Student: Here is our starting design, a nanobody: QVQLQESGGGLVQAGGSLRLSCAASGRLYSNYAMGWFRQAPGKEREFVATVILSDGTTVYADFVKGRFTLSRDNAKNMVYLQMNSLKPEDTAVYYCGAGIFDVDGKRLLYLYYWGQGTQVTVSS

Its target is a YlbF family regulator from Clostridia: MRRIDELKKEIIHEILNSEEYREYRRLQSEINRTPDLKRQVDEFRMRNFELQNSENVPDMFAAMENLNKEYADMRNQDIVNRYLMTEITFCRFMRDIYKDIAEAIDIDLDFLG

Backbone model:
Amino acid sequence: MRRIDELKKEIIHEILNSEEYREYRRLQSEINRTPDLKRQVDEFRMRNFELQNSENVPDMFAAMENLNKEYADMRNQDIVNRYLMTEITFCRFMRDIYKDIAEAIDIDLDFLG
Amino acid sequence: QVQLQESGGGLVQAGGSLRLSCAASGRLYSNYAMGWFRQAPGKEREFVATVILSDGTTVYADFVKGRFTLSRDNAKNMVYLQMNSLKPEDTAVYYCGAGIFDVDGKRLLYLYYWGQGTQVTVSS
Repeated sequence: MRRIDELKKEIIHEILNSEEYREYRRLQSEINRTPDLKRQVDEFRMRNFELQNSENVPDMFAAMENLNKEYADMRNQDIVNRYLMTEITFCRFMRDIYKDIAEAIDIDLDFLG
Repeated sequence: QVQLQESGGGLVQAGGSLRLSCAASGRLYSNYAMGWFRQAPGKEREFVATVILSDGTTVYADFVKGRFTLSRDNAKNMVYLQMNSLKPEDTAVYYCGAGIFDVDGKRLLYLYYWGQGTQVTVSS
């Protein structure tokens, strides 16, 4: 077994124990235990995604504000706010690790985009 | 319920400077981003700049080209946009917004709060 294989296991362990990952899993578990809340959150996320990818929306900010008002009771809950942010927060955490590795290697990784 | 209030707009000659301020009426979650958008007459709102409140990471639209600088004061719940080398095409209503932005900080995924806007007019 190469030393890099051991280090990969260690970094995976640290990622799984990171605050970012644990918060994601904690919030996911709490949301999943409340089926009506989970349904509303998933519905809001889907409608927002569809709106963000819609063509010919005359006023995107007004459309987002109207969608926000429709789900205001759900969205004003602290747990929901944290849950909606968790995926992005974890993605940023992983991007920072990947960026540090790429900078340290000092090879041309532009093709990775 | 947090409210955002923009200020600092006005009339300025081309080449001049303005500093916009955005005050939040309460504390925002640290992993939110605050940013600036603008809307010129007859155009859709466009992204200008954003900052992640937890770490200060800033992202600027390409048209900014170093002319604008975004800064924050978390203790005062303030975000500032210093606009230098202003051009007539910068004329717009500038809106402050807060919410969840994508990983690159350029696309607003979830809008939570936004202000009424402040007018910036750059005369030639």

How does the nanobody sit?

Tutor: Mostly through CDR3, numbering sequentially along each chain. Binder residues 100 to 104 reach target L84, M85, I88, R92 and R95, while 108 to 112 meet a helical surface including F44, N48, Q52, M64, N68 and R75. CDR1 lies by target D78, N81 and M85, and the framework touches F61 and E65. All structures and interface effects here are computed, not measured.

Student: The first round makes the replacement Y112E in the binder's CDR3. What happens?

Tutor: It is predicted to be tolerated, with no clear change, so the starting design remains the parent, the best so far. Tyrosine rests against target R75 and N81, whereas glutamate forms a salt bridge with R75, apparently an even trade.

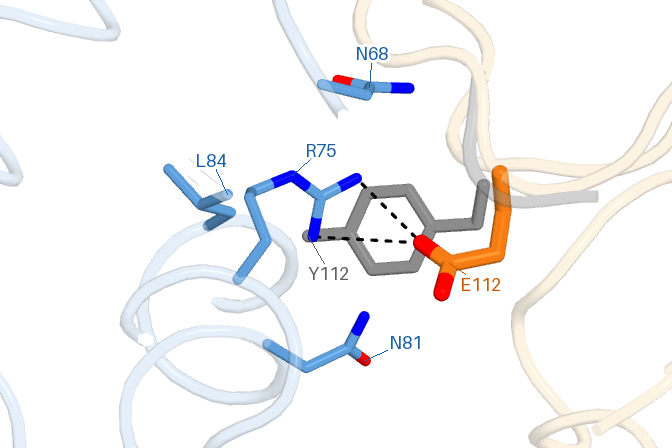
Y112E near target R75 and N81, with the old side chain gray, the new one orange and target residues blue. Each close-up shows one of several predicted models, with close polar atoms joined by dashes; some don't hold up in repeat predictions, and the text doesn't count them.

Student: What about I100L, also in CDR3?

Tutor: The calculation disfavors it, and the parent stays. Isoleucine sits against the hydrophobic target residues L84, M85 and I88. With leucine, the complex cannot be placed reliably, so contacts offer no explanation.

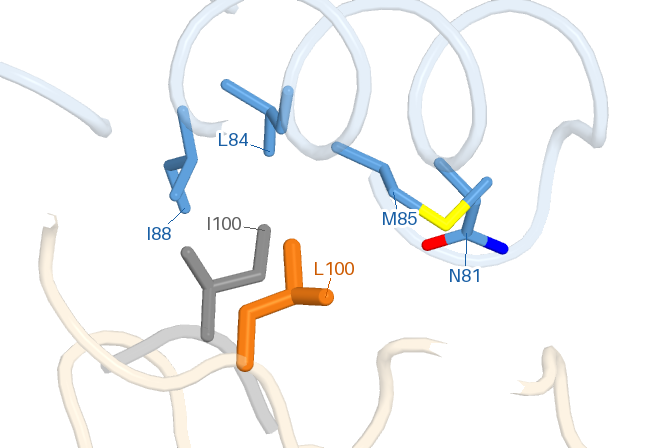
I100L beside target L84, M85 and I88.

Student: And I100P/L109S?

Tutor: That is expected to be a weaker binder, with an uncertain binding mode. The parent's L109 touches target I88, and its backbone hydrogen-bonds to N48 and Q52. Proline could distort the loop and serine gives up hydrophobic surface, so either might be responsible.

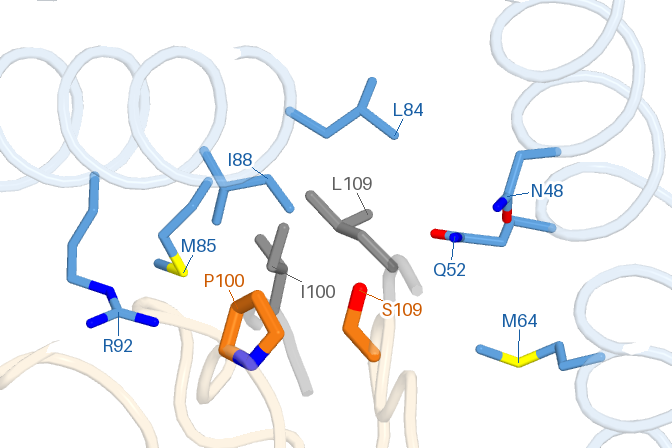
I100P/L109S with target N48, Q52, L84, M85 and I88.

Student: How does V103D do, in the same loop?

Tutor: The calculation finds it about neutral, and the parent is kept. Valine contacts target C91, R92 and R95, while aspartate forms salt bridges with the arginines. Binder I100 meanwhile loses L84 and M85, which may cancel the electrostatic gain.

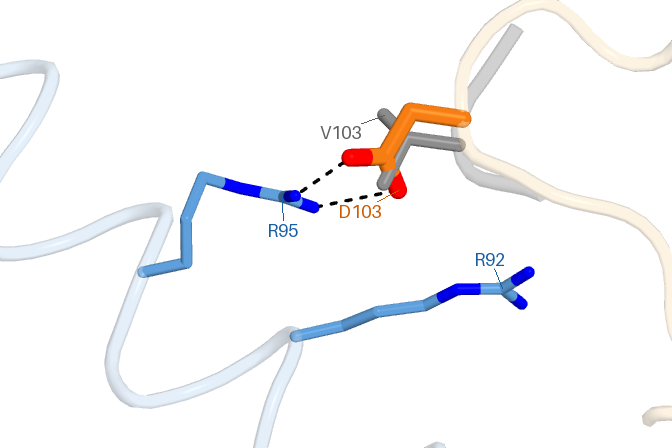
V103D by target R92 and R95, with the old binder laid onto the new pose.

Student: Next is G105L/L109I.

Tutor: This pair is expected to enhance affinity greatly and becomes the parent. Glycine had no steady contact, but leucine lies against target R95, whose long side chain offers nonpolar surface. I109 keeps the old contacts with N48, Q52 and I88. Binder D102 also gains contact with I88 and R92 and a salt bridge to R95. The loop may be better seated, though neither replacement can take sole credit.

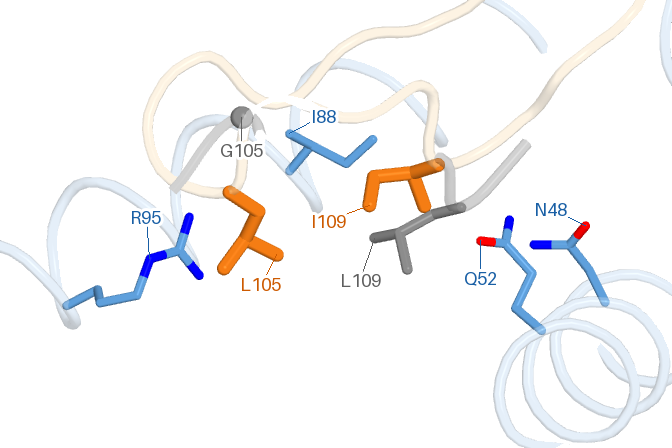
G105L/L109I with target N48, Q52, I88 and R95.

Student: What does L108R/I109Y do to that parent?

Tutor: It is predicted to be severely damaging and is dropped. Binder L108 only grazes target Q52, while I109 holds the backbone bonds and meets I88. Added charge or bulk could disturb this stretch, but there is no dependable structure to tell us.

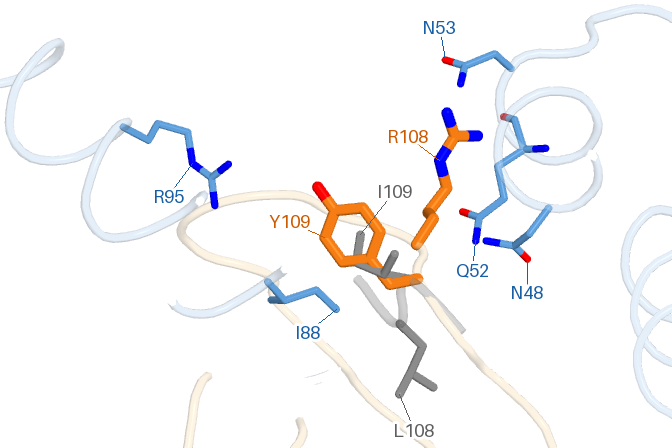
L108R/I109Y near target N48, Q52 and I88, with the variant laid onto the earlier design's pose.

Student: And N31G, in CDR1?

Tutor: Expect it to reduce affinity, so N31 stays. Asparagine hydrogen-bonds to target N81 and touches M85, while glycine hardly reaches M85. Binder Y29 also loses its bond to the N76 backbone and its contact with D78, suggesting that N31 helps position its neighbor.

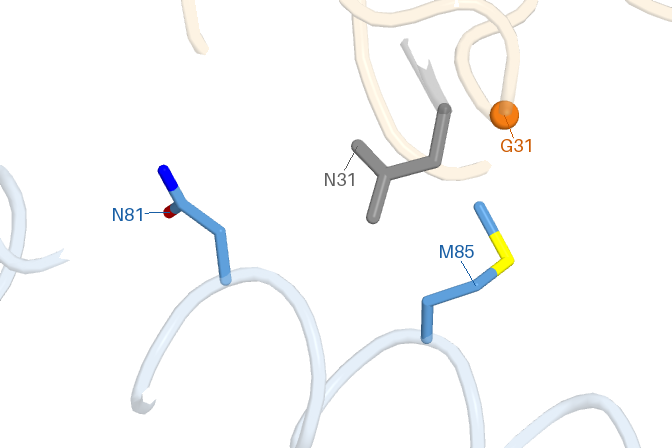
N31G beside target N81 and M85.

Student: How about Y29A/I109F?

Tutor: The calculation strongly disfavors it. Alanine merely brushes target N81, giving up the tyrosine's contacts with N76 and D78. F109 retains the isoleucine's contacts, although binder Y112 loses target F44. The missing tyrosine is a plausible cause, but phenylalanine could contribute.

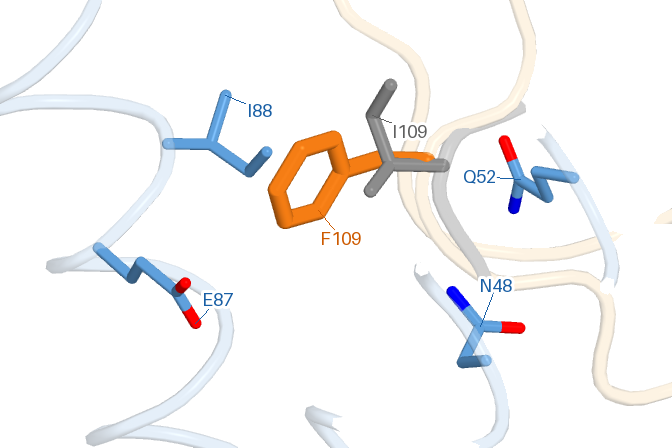
I109F with target N48, Q52, E87 and I88.

Student: What follows from L105A/I109G?

Tutor: A much weaker binder is expected, and its placement is doubtful. Both side chains shrink, presumably leaving less to meet target R95 and I88, and glycine may loosen the backbone that bonds to N48 and Q52.

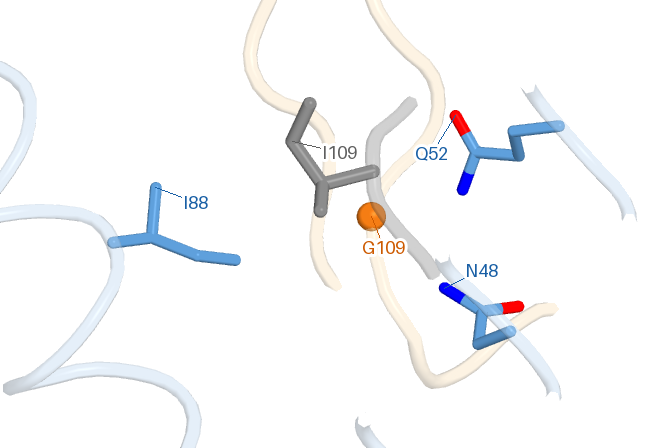
I109G near target N48, Q52 and I88.

Student: And N31R/D102T?

Tutor: It is predicted to be very damaging, with no trustworthy pose. In the parent, N31 bonds to target N81, and D102 forms salt bridges with R92 and R95. The variant removes a negative charge and adds a positive one against an arginine-rich surface, a likely mismatch, though the effects cannot be separated.

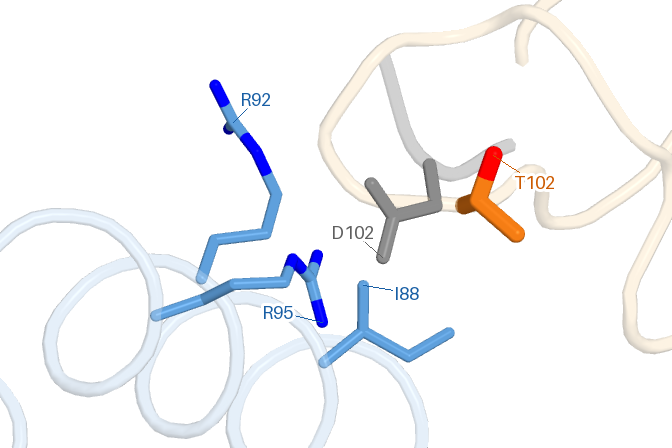
D102T near target I88, R92 and R95, with the variant laid onto the earlier design's pose.

Student: What about D104G alone?

Tutor: That is expected to reduce affinity sharply, so the parent stands. Aspartate forms salt bridges with target R92 and R95, whereas glycine scarcely contacts R92, and binder D102 stops resting against R92 too. This single replacement suggests that the carboxylate matters, although glycine's flexibility may add to the cost.

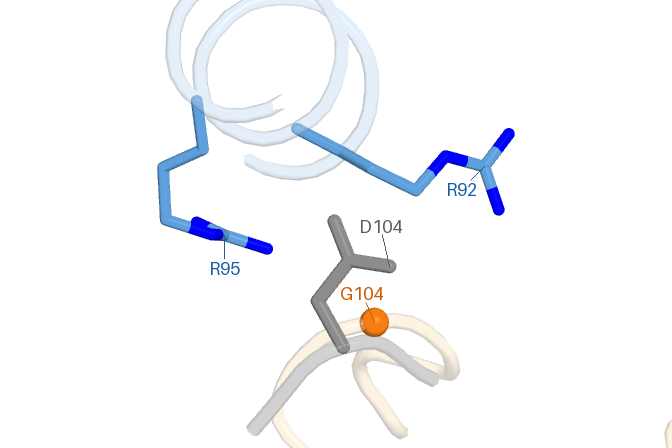
D104G facing target R92 and R95.

Student: How does I100S/Y112N fare?

Tutor: It is heavily disfavored by the calculation. Serine keeps only faint contact with target M85 and I88. Asparagine trades the ring's contact with F44 and R75 for hydrogen bonds to R75 and N81. Those bonds, and binder L108's new contacts with F61 and M64, seem not to repay the lost hydrophobic surface.

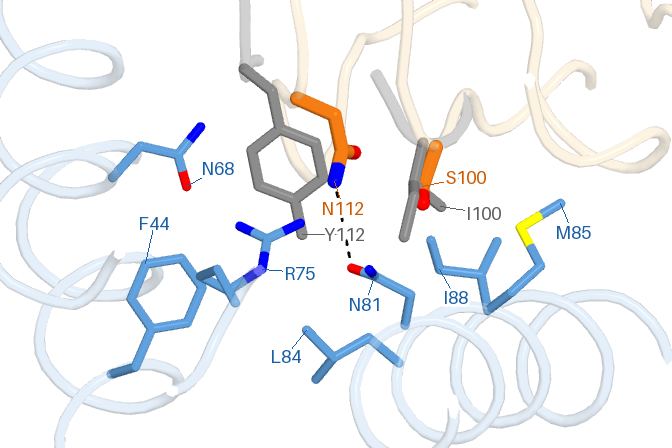
I100S/Y112N with target F44, R75, N81, M85 and I88.

Student: And N31L/L111V?

Tutor: A weaker binder is expected, and the parent is unchanged. L31 still touches target M85 but cannot make the side-chain bond to N81, which binder Y32 now bonds instead. As with N31G, Y29 loses its contacts with N76 and D78. The shorter V111 keeps its backbone bond to target N68 but loses M64, so both replacements may cost something.

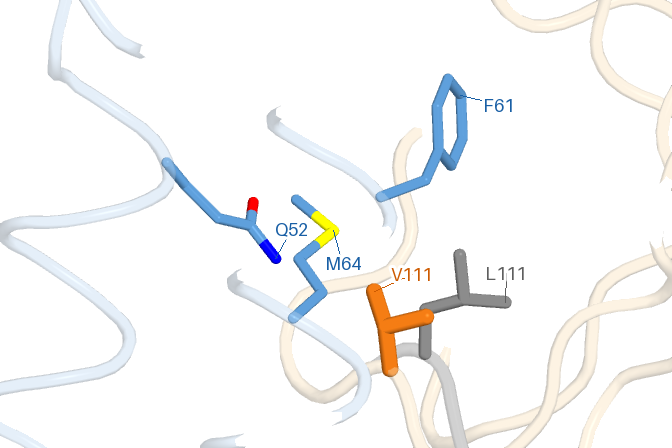
L111V near target Q52, F61 and M64.

Student: What does I100L do on the current parent?

Tutor: Here it is strongly favored by the calculation and becomes the new parent. Isoleucine touches target M85 and I88, while leucine, branching farther from the backbone, meets L84 and M85. Binder I109 loses its backbone bond to Q52. The same replacement was disfavored in the starting design, so G105L/L109I may seat the loop in a way that suits leucine, though the contacts alone hardly explain so large a gain.

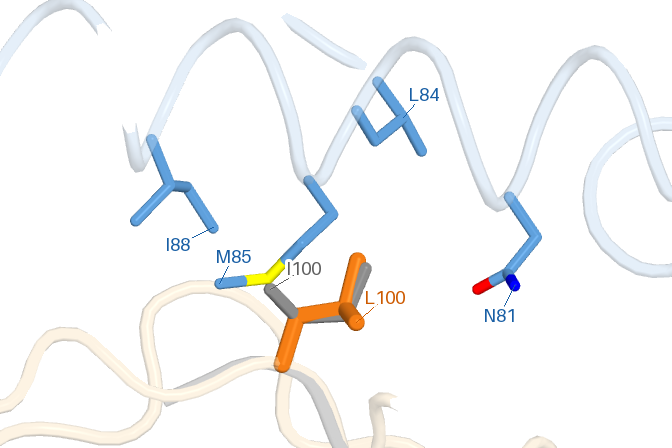
I100L among target N81, L84, M85 and I88.

Student: What about L111Y/Y112M?

Tutor: The pair is predicted to be damaging and is not kept. Y111 preserves the contacts with target M64 and N68 and adds Q52, but M112 loses F44 and only skims N68, R75 and L84. In the framework, binder F37 loses F61, and W114 loses M64 and E65. These losses appear to outweigh new hydrogen bonds from binder I109 to Q52 and Y110 to E87.

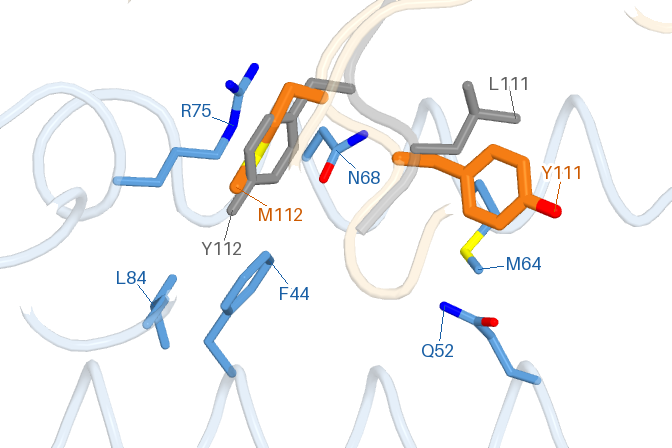
L111Y/Y112M with target F44, Q52, M64, N68 and R75.

Student: And Y29R/L100Y?

Tutor: It is expected to reduce affinity greatly, and the predicted arrangement is unreliable. The parent's Y29 hydrogen-bonds to target N76 and D78 and lies against N81, while L100 meets L84 and M85. Arginine may fail to reproduce the ring's fit, or tyrosine may crowd position 100.

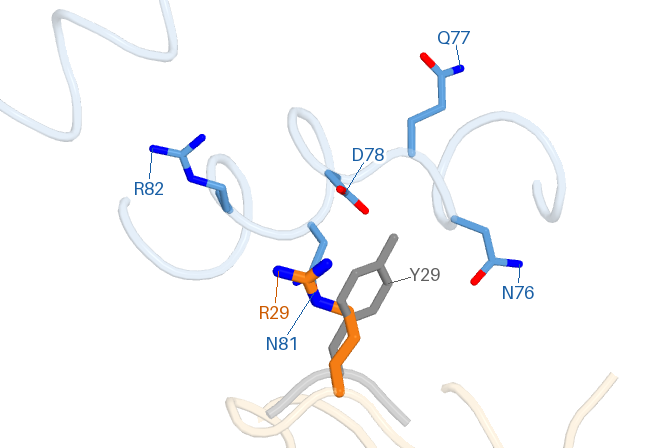
Y29R near target N76, D78 and N81, with the variant laid onto the earlier design's pose.

Student: Which design comes out best overall?

Tutor: The one carrying I100L/G105L/L109I. It is expected to be a much stronger binder than the start, and its interface is confidently predicted. Its sequence is: QVQLQESGGGLVQAGGSLRLSCAASGRLYSNYAMGWFRQAPGKEREFVATVILSDGTTVYADFVKGRFTLSRDNAKNMVYLQMNSLKPEDTAVYYCGAGLFDVDLKRLIYLYYWGQGTQVTVSS

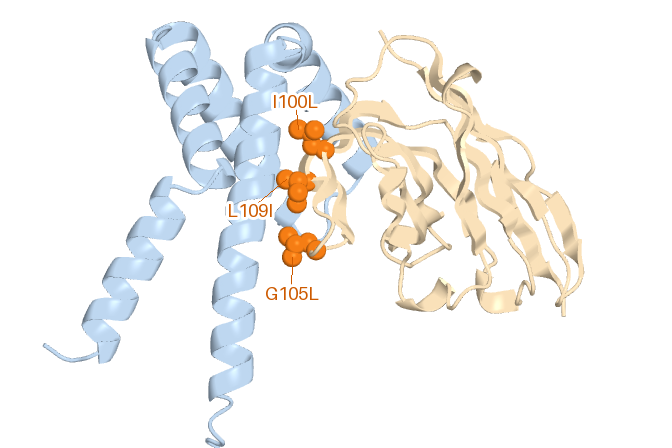
The final complex, with the target pale blue, the binder pale orange and side chains that differ from the start as orange spheres.

Student: So what does this target want from a binder?

Tutor: The predictions favor a CDR3 that combines hydrophobic fit with acidic side chains. Binder L100 meets target L84 and M85, L105 lies along R95, and I109 touches I88, with leucine at 100 favored only alongside the other two. Aspartates at 102 and 104 pair with R95 and R92, with the clearest evidence for D104. Extra acids at 103 or 112 brought no clear gain in the starting design.

They also favor keeping binder Y110 and Y112 against target F44, L111 against M64, and the backbone bonds to N48 and N68. In CDR1, Y29 and N31 supply hydrogen bonds around target N76, D78 and N81, while framework F37, R45, Y95 and W114 surround target F61.

Avoid glycine at 31 or 104. Be wary of small or aromatic side chains at 100 and 109, and of arginine at 29, 31 or 108, although those were disfavored only in combinations. Finally, judge each replacement in its current parent, since the same one can be predicted to hurt one design and help another.